Edits to a nanobody against an Ead/Ea22-like family protein

The starting design is a nanobody that sits against a largely helical surface of an Ead/Ea22-like family protein from Emdodecavirus. Every structure and binding effect described here is computed, and none is measured.

Target sequence: MYSVDERTELLEIIVNQHKDAYGFKPRGEAYVRLTKLSLIELRKEAEYLQAAVERAISDDEEREARAVAKFEQLVAETIELGAGNRETAIRWIIQGEGEDDLEFLEYKFGIPYGYLKKAA

Starting binder sequence: QVQLQESGGGLVQAGGSLRLSCAGSGRTLSDALVAWFRQAPGKEREFVSSILVSSGGTVYRDSVKGRFTIARDNAANAVYLQMNSLKPEDTAVYYCAAALFSSFRVYWGQGTQVTVSS

Co-folded model of the target and the binder:
Amino acid sequence: MYSVDERTELLEIIVNQHKDAYGFKPRGEAYVRLTKLSLIELRKEAEYLQAAVERAISDDEEREARAVAKFEQLVAETIELGAGNRETAIRWIIQGEGEDDLEFLEYKFGIPYGYLKKAA
Amino acid sequence: QVQLQESGGGLVQAGGSLRLSCAGSGRTLSDALVAWFRQAPGKEREFVSSILVSSGGTVYRDSVKGRFTIARDNAANAVYLQMNSLKPEDTAVYYCAAALFSSFRVYWGQGTQVTVSS
């Protein structure tokens, strides 16, 4: 006979939810508090943290969308400054940054992985 | 941030020459895209010329090709527009703009008046 009990599973879920929602796992006193909760309290904590995870995902998506919009505005302005079209504007932005690593530029601009390769 | 100061405008007879200067302060223009625009009264602002300062690559509006030359002077932190064979239709307020891509910002100067009399 074997199983991982529900308490152990919930604690693991909660630790991961905390990281996903807030960027770090609970440690020290915060973790000890969780180990003292009843099973009912742990279930409630997991429900609360799931909502926090979903908000964090939504916030990340909004932040990325704003970065893409800002980048696209820069592209449009670069077209007006003489690039003449989107492909040339993006090439000039990459050249102006002096960086060969498109993935690093994507990170620097806050835009999605692969965005500059797809848009070129 | 960078501040841009245009200079070199004035009144000139047709066929004459002027040299406009766009000087940057607060930050280098060495990796900027710098462009000149112009706006005549009652008309929309139009592109004149640009230079990607890092490479020296240039673009010109067709109507100014062969008459206008854009050039960089990194030591002076400036970009120049040499305007030769000026025509009355070149009369406008000339603006410089600089795109600093790493800051996601385009900066504009206040403009300098060029008046070409017949």
């Amino acid at each position: 006979m074997y199983s991982v009990d529900e308490r152990t599973e919930l604690l693991e879920i909660i630790v991961n939810q905390h990281k996903d929602a807030y960027g770090f796992k609970p440690r020290g006193e915060a973790y000890v508090r969780l180990t003292k909760l009843s099973l009912i309290e742990l279930r409630k904590e997991a429900e609360y943290l799931q909502a926090a995870v979903e908000r964090a995902i939504s916030d990340d998506e909004e932040r990325e969308a704003r970065a893409v919009a800002k980048f696209e505005q820069l592209v449009a302005e670069t077209i007006e400054l003489g690039a003449g079209n989107r492909e040339t504007a993006i090439r000039w932005i990459i050249q102006g940054e002096g960086e060969d690593d498109l993935e690093f530029l994507e990170y620097k601009f806050g835009i999605p992985y692969g965005y500059l390769k797809k848009a070129a | 941030q960078v501040q841009l100061q245009e200079s070199g405008g004035g009144l000139v007879q047709a066929g004459g020459s002027l040299r406009l200067s766009c000087a940057g302060s607060g930050r280098t223009l060495s990796d900027a895209l710098v462009a000149w625009f112009r706006q005549a009264p009652g008309k929309e602002r139009e592109f004149v010329s640009s230079i990607l300062v890092s490479s020296g690559g240039t673009v010109y509006r067709d109507s100014v090709k062969g008459r206008f030359t854009i050039a960089r002077d990194n030591a002076a932190n400036a970009v120049y527009l040499q305007m030769n064979s000026l025509k009355p239709e070149d009369t406008a307020v000339y603006y410089c703009a600089a795109a600093l891509f790493s800051s996601f910002r385009v900066y504009w100067g206040q403009g300098t008046q060029v008046t070409v009399s017949s």

Numbering runs sequentially along each chain, without an antibody convention. The binder gathers Leu33 and Ala35 of CDR1, framework Phe37 and Phe47, and Val106 of CDR3 around target Leu81, whose backbone forms a hydrogen bond with binder Ser50. Binder Leu33, Leu52 and Val59 meet target Trp92. From CDR3, Phe101 and Phe104 cover neighbouring helical surface, while the Ser102 backbone bonds to target Glu97. All edits are to the binder, and each candidate is built on the running best.

Candidate 1. Asp31→Phe and Leu33→Gln alter CDR1, where Asp31 grazes target Gly96 and Leu33 rests on target Leu81 and Trp92. Swapped into the running best, the pair severely impairs predicted binding. No reliable pose emerges. A polar amide may suit these hydrophobic neighbours poorly, although the new ring at 31 could also contribute.

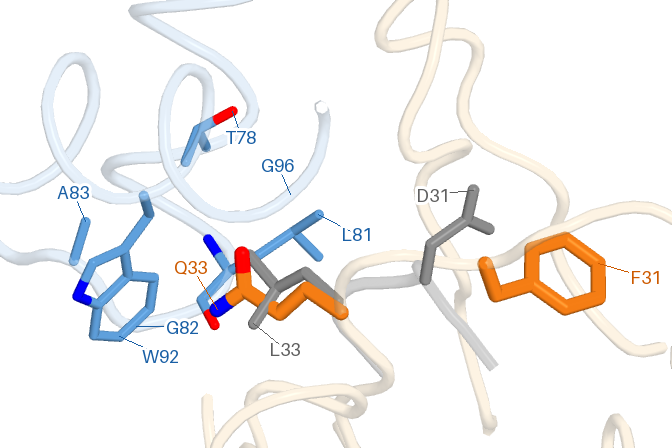
Leu33→Gln and Asp31→Phe are overlaid on the earlier pose near target Leu81, Trp92 and Gly96, with old side chains gray, new ones orange and target residues blue. These views use one predicted model apiece and draw its polar contacts as dashes; only those that persist from model to model count as bonds in the text.

Candidate 2. Leu33→Tyr changes the same contact with target Leu81 and Trp92, and Ser102→Tyr replaces the residue whose backbone bonds to target Glu97. Computed binding places this candidate far below the running best. Its position on the target is uncertain, perhaps because two bulky rings crowd sites that held smaller side chains.

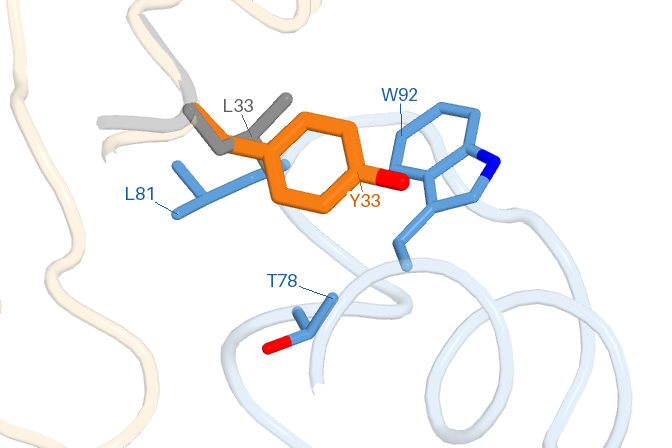
Leu33→Tyr is overlaid on the earlier pose beside target Thr78, Leu81 and Trp92.

Candidate 3. Leu33→Trp enlarges the side chain at target Leu81 and Trp92, while Phe104→Met removes a ring lying against target Lys70, Phe71, Leu74 and Phe109. With both edits, the modelled association seems to deteriorate sharply, and no dependable arrangement is found. Both new residues are hydrophobic, so shape is a likelier problem than polarity.

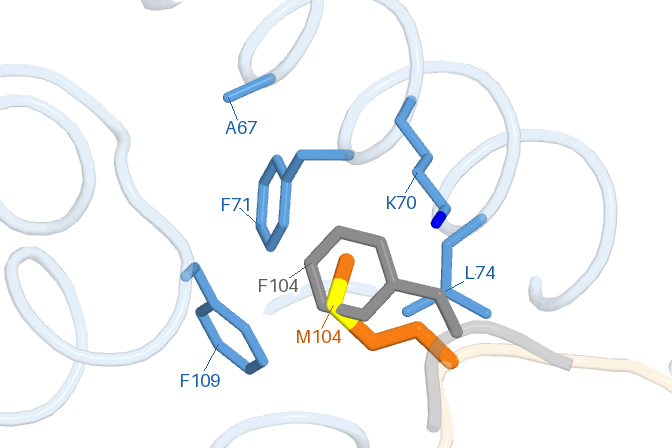
Phe104→Met is overlaid on the earlier pose among target Lys70, Phe71, Leu74 and Phe109.

Candidate 4. Val59→Ile lengthens a CDR2 residue touching target Trp92, and Phe104→Leu replaces the ring beside target Phe71 and Phe109. If these edits are made, the binder is expected to bind much worse. The complex cannot be modelled with confidence, leaving no contacts to explain so large an effect from such conservative edits.

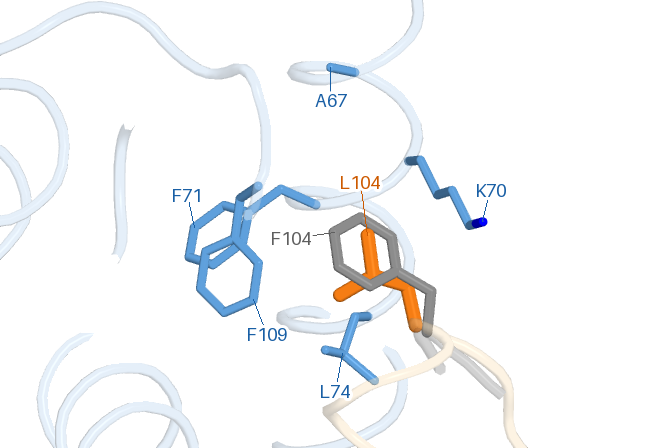
Phe104→Leu is shown with target Lys70, Phe71, Leu74 and Phe109.

Candidate 5. Asp31→Met, Ser102→Gly and Val106→Tyr replace residues that, respectively, brush target Gly96, bond to target Glu97 and lie against target Glu77 and Leu81. Bearing these substitutions, the binder is predicted to bind far less strongly. It has no settled pose. Tyrosine may be too large at 106, or glycine may loosen CDR3, but the effects cannot be separated.

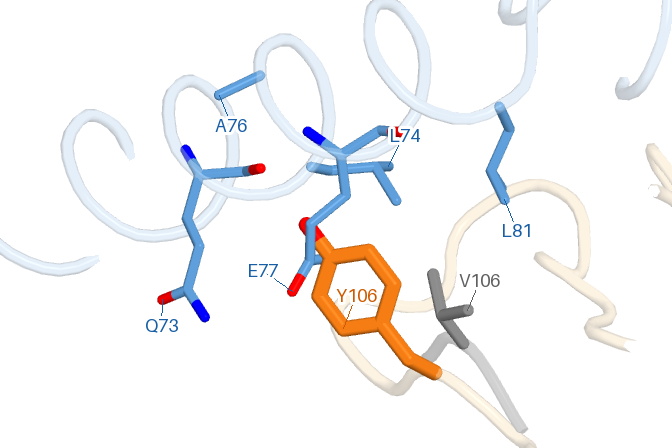
Val106→Tyr is overlaid on the earlier pose near target Leu74, Glu77 and Leu81.

Candidate 6. Ala99→Leu and Ser103→Leu fall in CDR3, where Ala99 only just reaches target Leu81 and Ser103 has no consistent partner. Introduced into the running best, they boost predicted binding, and both are carried forward. Leu99 spreads over target Leu74, Glu77, Thr78 and Leu81, while Leu103 stays off the target. Binder Leu33 gains target Thr78 as Phe101 gives it up, and the Ser102 hydrogen bond and the Val106 contact with target Leu81 lapse. Leucine probably fills space that alanine left open against the helix, though a contribution from Leu103 is not excluded.

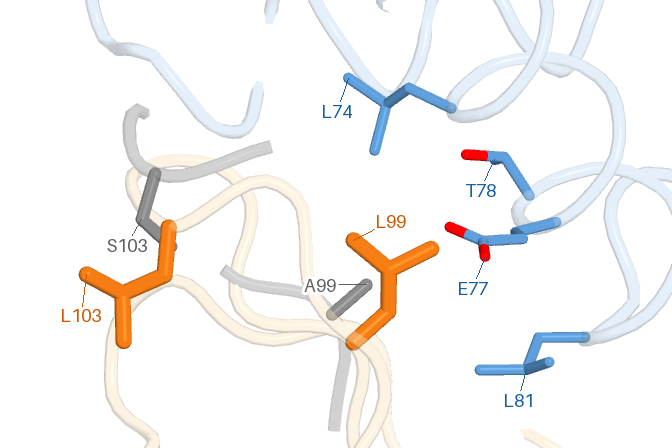
Ala99→Leu and Ser103→Leu are shown with target Leu74, Glu77, Thr78 and Leu81.

Candidate 7. Leu33→Gln replaces a residue now touching target Thr78, Leu81 and Trp92, and Ala98→Pro alters a CDR3 position with no lasting target contact. The calculation puts the pair far below the running best, without a credible pose. Glutamine may again mismatch the hydrophobic patch, and proline could distort the base of the loop.

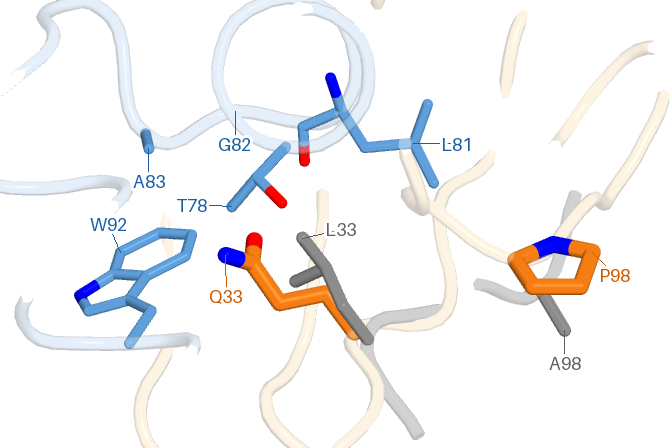
Leu33→Gln and Ala98→Pro are overlaid on the earlier pose near target Thr78, Leu81 and Trp92.

Candidate 8. Gly57→Thr adds a side chain at a CDR2 position with no steady partner, and Phe104→Gln replaces the ring now against target Lys70, Leu74 and Phe109. With these edits, the modelled association seems to improve, and both are retained. Thr57 lightly touches target Trp92, Gln104 keeps target Leu74 and Phe109, and binder Leu99 loses target Leu81. The contacts do not clearly explain the gain. They do suggest that, in this background, position 104 can manage without a ring.

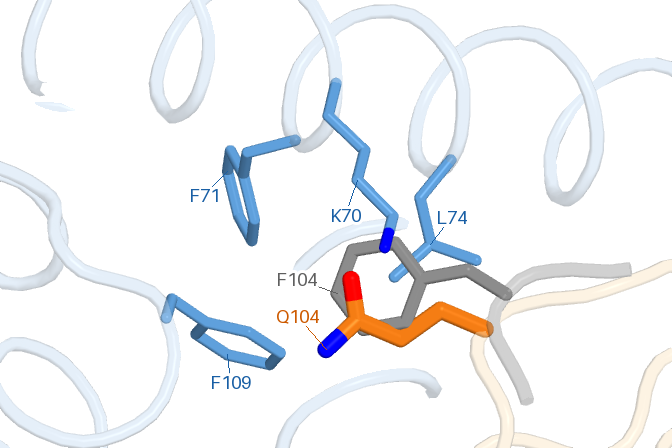
Phe104→Gln is shown with target Lys70, Phe71, Leu74 and Phe109.

Candidate 9. Asp31→Thr changes the residue grazing target Gly96, while Ser54→Val and Ser55→Asn replace two CDR2 serines without regular contacts. If all three are made, the binder is expected to bind better, and they join the running best. Asn55 forms a hydrogen bond with target Gln95, Val54 skims target Gln95 and Gly96, and Thr31 remains marginal. Binder Thr57 settles against target Trp92, Phe101 trades that tryptophan for target Glu97, and the Ser102 backbone bond to Glu97 returns. The added polar contacts may help, as may removing a negative charge near this acidic part of the target.

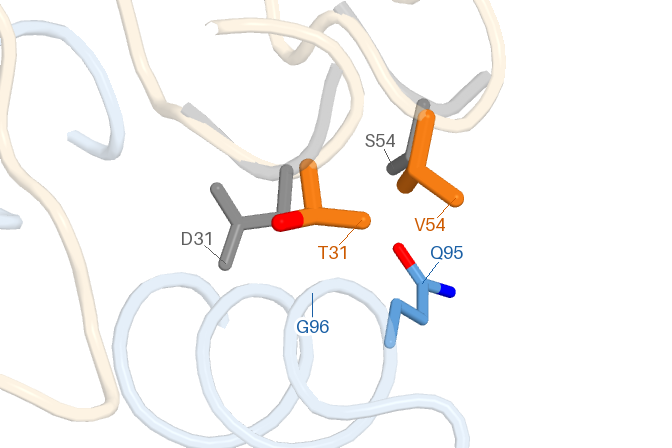
Ser54→Val and Asp31→Thr are shown beside target Gln95 and Gly96.

Candidate 10. Leu33→Ala shortens the contact with target Thr78, Leu81 and Trp92, while Ser50→Arg and Asn55→Asp replace the hydrogen-bond partners of the target's Leu81 backbone and Gln95. Bearing these substitutions, the binder has much weaker predicted binding and no well-defined pose. Alanine probably leaves a gap, and arginine may not fit where a small serine sat.

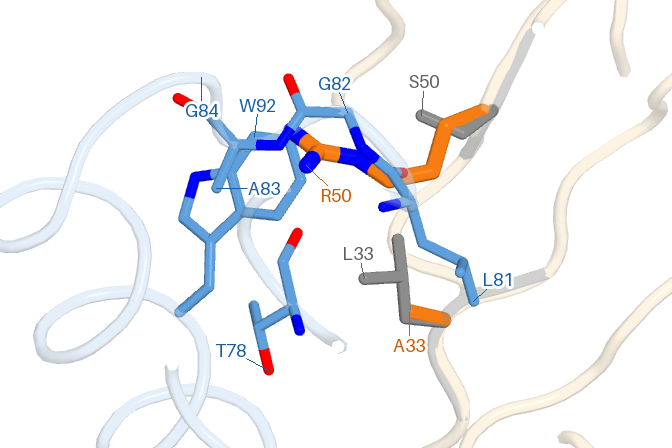
Ser50→Arg and Leu33→Ala are overlaid on the earlier pose near target Leu81, Gly82 and Trp92.

Candidate 11. Leu33→Asn puts an amide beside target Thr78, Leu81 and Trp92, and Val106→Arg replaces a residue resting on target Glu77. Swapped in together, they greatly impair computed binding. The placement is too uncertain to show a salt bridge to Glu77, and any such attraction may be outweighed by lost hydrophobic packing at 33.

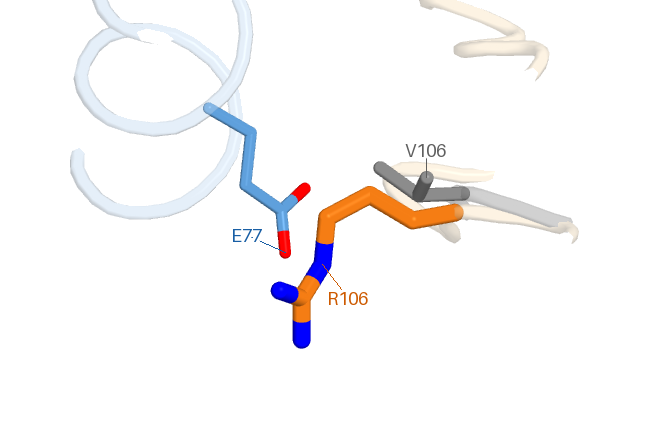
Val106→Arg is overlaid on the earlier pose next to target Glu77.

Candidate 12. Leu33→Phe and Leu52→Met replace two leucines that both touch target Trp92, the first also meeting target Thr78 and Leu81. Prediction places the candidate far below the running best, with no trustworthy pose. Since hydrophobic character is preserved, the surface around Trp92 may be selective for shape.

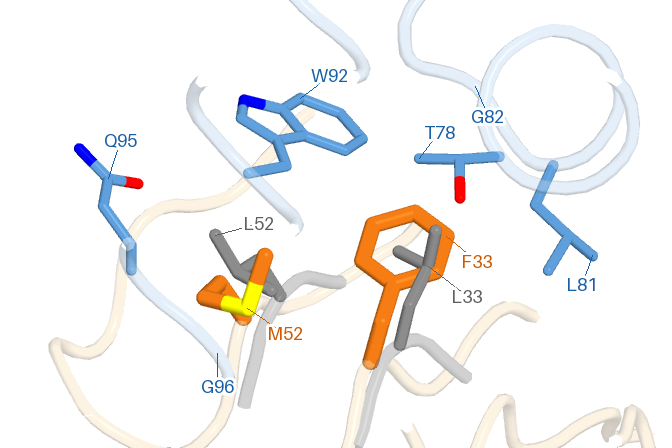
Leu33→Phe and Leu52→Met are shown with target Thr78, Leu81, Trp92 and Gln95.

Candidate 13. Ser50→Pro removes the hydroxyl at the hydrogen bond to the target's Leu81 backbone, and Ala97→Val enlarges a CDR3 residue just within reach of Leu81. With this pair, the modelled association seems to deteriorate. Pro50 lies against target Leu81, Gly82 and Trp92, and Val97 against Leu81. Binder Leu52, Leu99 and Phe101 also gain contacts, but Phe47 loses target Leu81 and Gly82. The added packing apparently fails to repay the lost hydrogen bond and framework contacts.

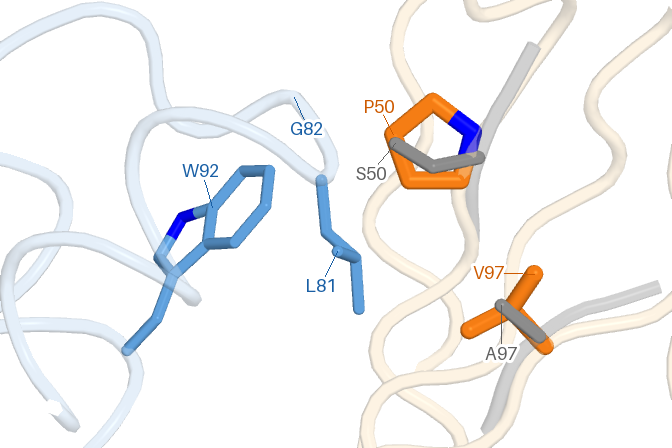
Ser50→Pro and Ala97→Val are shown with target Leu81, Gly82 and Trp92.

Candidate 14. Leu99→Ile reshapes the residue on target Leu74, Glu77 and Thr78, and Phe101→Leu removes the ring covering target Ile93, Gly96 and Glu97. If both are made, the binder is expected to bind far worse. Ile99 exchanges target Leu74 for Leu81, and Leu101 keeps only target Ile93. A flat ring probably covers the surface exposed at glycine better than leucine can, although the shift at 99 may also matter.

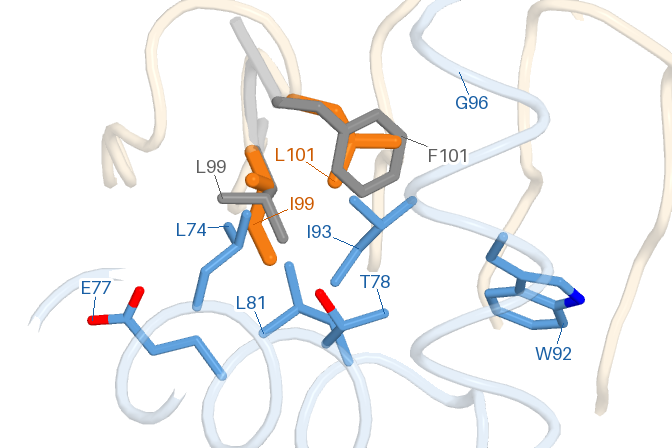
Phe101→Leu and Leu99→Ile are shown with target Leu74, Thr78, Leu81, Ile93 and Gly96.

Candidate 15. Leu33→Lys and Ala35→Ile change two CDR1 residues that meet target Leu81. Bearing them, the binder is predicted to bind much less strongly, and its pose is unresolved. Burying a charge beside target Leu81 and Trp92 is likely costly, and isoleucine may overfill the alanine's space.

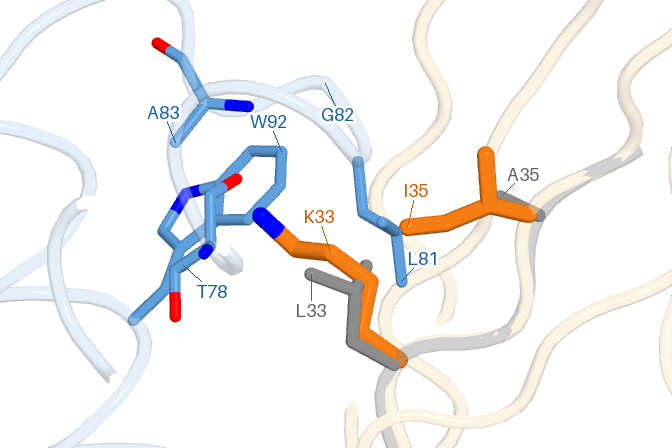
Leu33→Lys and Ala35→Ile are overlaid on the earlier pose near target Thr78, Leu81 and Trp92.

Candidate 16. Asn55→Ser shortens the hydrogen-bond partner of target Gln95, and Leu100→Phe changes a CDR3 residue with no stable target contact. Placed in the running best, the edits leave predicted binding about the same and are not carried forward. Ser55 only brushes Gln95, and Phe100 finds no partner. Binder Leu52, Leu99 and Phe101 pick up target Gln95, Leu81 and Leu74, respectively, so the hydrogen bond is either a minor contributor or offset by this packing.

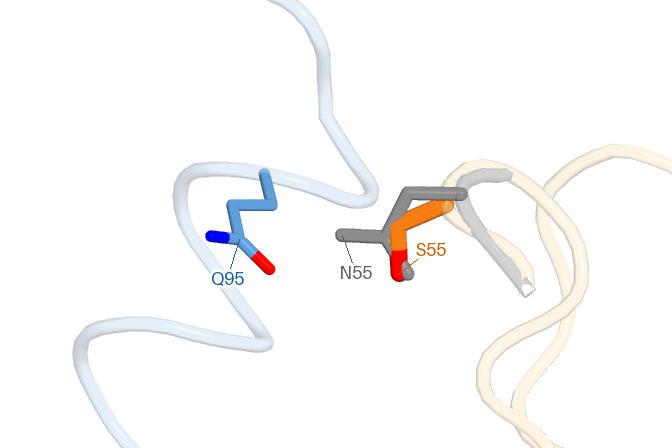
Asn55→Ser is shown beside target Gln95.

Candidate 17. Ala35→Val, Phe101→Tyr and Ser102→Phe enlarge the residue on target Leu81, the ring over target Ile93, Gly96 and Glu97, and the backbone partner of Glu97. Computed binding falls far below that of the running best. No convincing pose remains, and crowding at any of the three sites is a plausible cause.

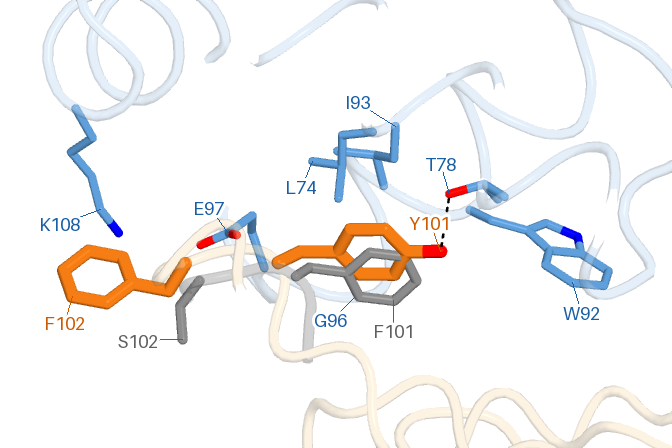
Phe101→Tyr and Ser102→Phe are overlaid on the earlier pose near target Ile93, Gly96 and Glu97.

Candidate 18. Phe101→Pro and Ser102→Gly shrink the CDR3 pair that covers target Ile93 and Gly96 and bonds to target Glu97. With these edits, the modelled association seems to weaken. Pro101 keeps Gly96 and Glu97 but misses Ile93, and Gly102 preserves the backbone bond, which needs no side chain. Binder Thr57 loses target Trp92 and Leu99 loses target Glu77, while Val106 regains target Leu81. Reduced hydrophobic coverage is a likely cost.

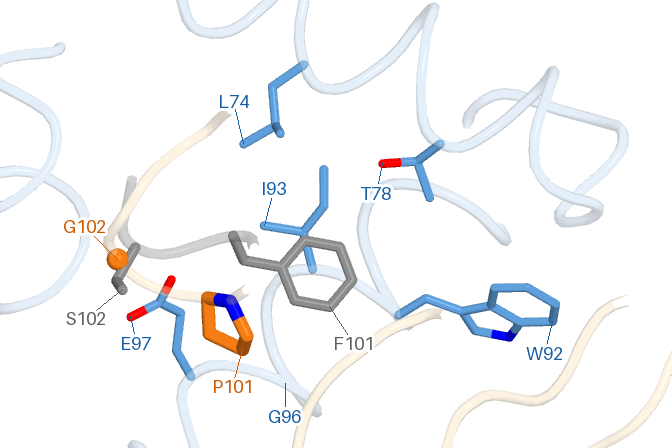
Phe101→Pro and Ser102→Gly are shown with target Ile93, Gly96 and Glu97.

Candidate 19. Thr31→Leu and Val54→Leu enlarge two peripheral residues that skim target Gly96, with Val54 also near target Gln95. If they are made, the binder is expected to bind worse. Leu54 rests on Gln95, and Leu31 stays marginal. Binder Phe101 regains target Trp92, but Thr57 loses it, and both Phe101 and Ser102 lose target Glu97. Extra bulk at the rim may shift the neighbouring loops.

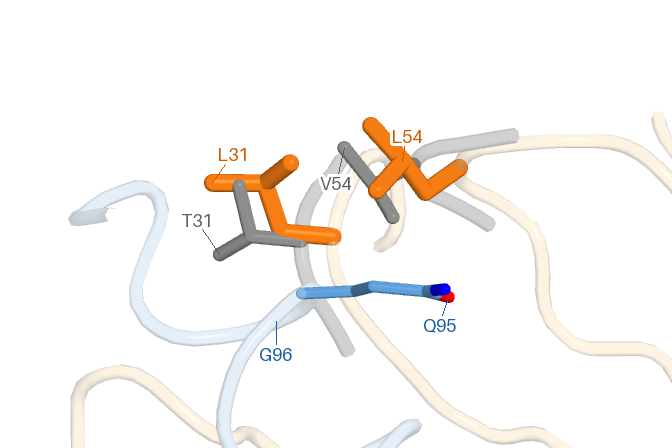
Val54→Leu and Thr31→Leu are shown beside target Gln95 and Gly96.

The overall best is candidate 9, which carries Asp31→Thr, Ser54→Val, Ser55→Asn, Gly57→Thr, Ala99→Leu, Ser103→Leu and Phe104→Gln. Its predicted binding is far better than that of the starting design, with moderate confidence in the modelled interface.

Final binder sequence: QVQLQESGGGLVQAGGSLRLSCAGSGRTLSTALVAWFRQAPGKEREFVSSILVVNGTTVYRDSVKGRFTIARDNAANAVYLQMNSLKPEDTAVYYCAALLFSLQRVYWGQGTQVTVSS

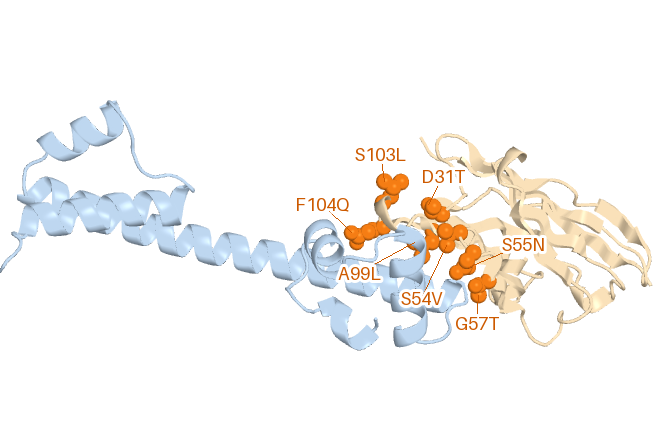
The final complex is shown with the target pale blue, the binder pale orange and the side chains that differ from the start as orange spheres.

The predictions favor a closely fitted hydrophobic surface around target Leu81 and Trp92. On the binder, this means leucine at 33 and 52, a small alanine at 35, phenylalanine at 37 and 47, compact Thr57 and Val59, and a serine at 50 that bonds to the target backbone. In CDR3, they favor Leu99 against target Leu74, Glu77 and Thr78, Val106 beside target Glu77, and the Phe101 ring over target Ile93 and Gly96, followed by a small residue whose backbone can reach target Glu97. Glutamine is accommodated at binder position 104 near target Phe109, and the bond from Asn55 to target Gln95 appears dispensable.

The predictions most consistently disfavor replacing binder Leu33, whether with a smaller, aromatic, polar or charged residue. They also argue against replacing Ser50 or Phe101 and against added bulk at 35, 102, 106 or the rim positions 31 and 54. Because every candidate combines edits, these preferences remain inferences rather than isolated effects.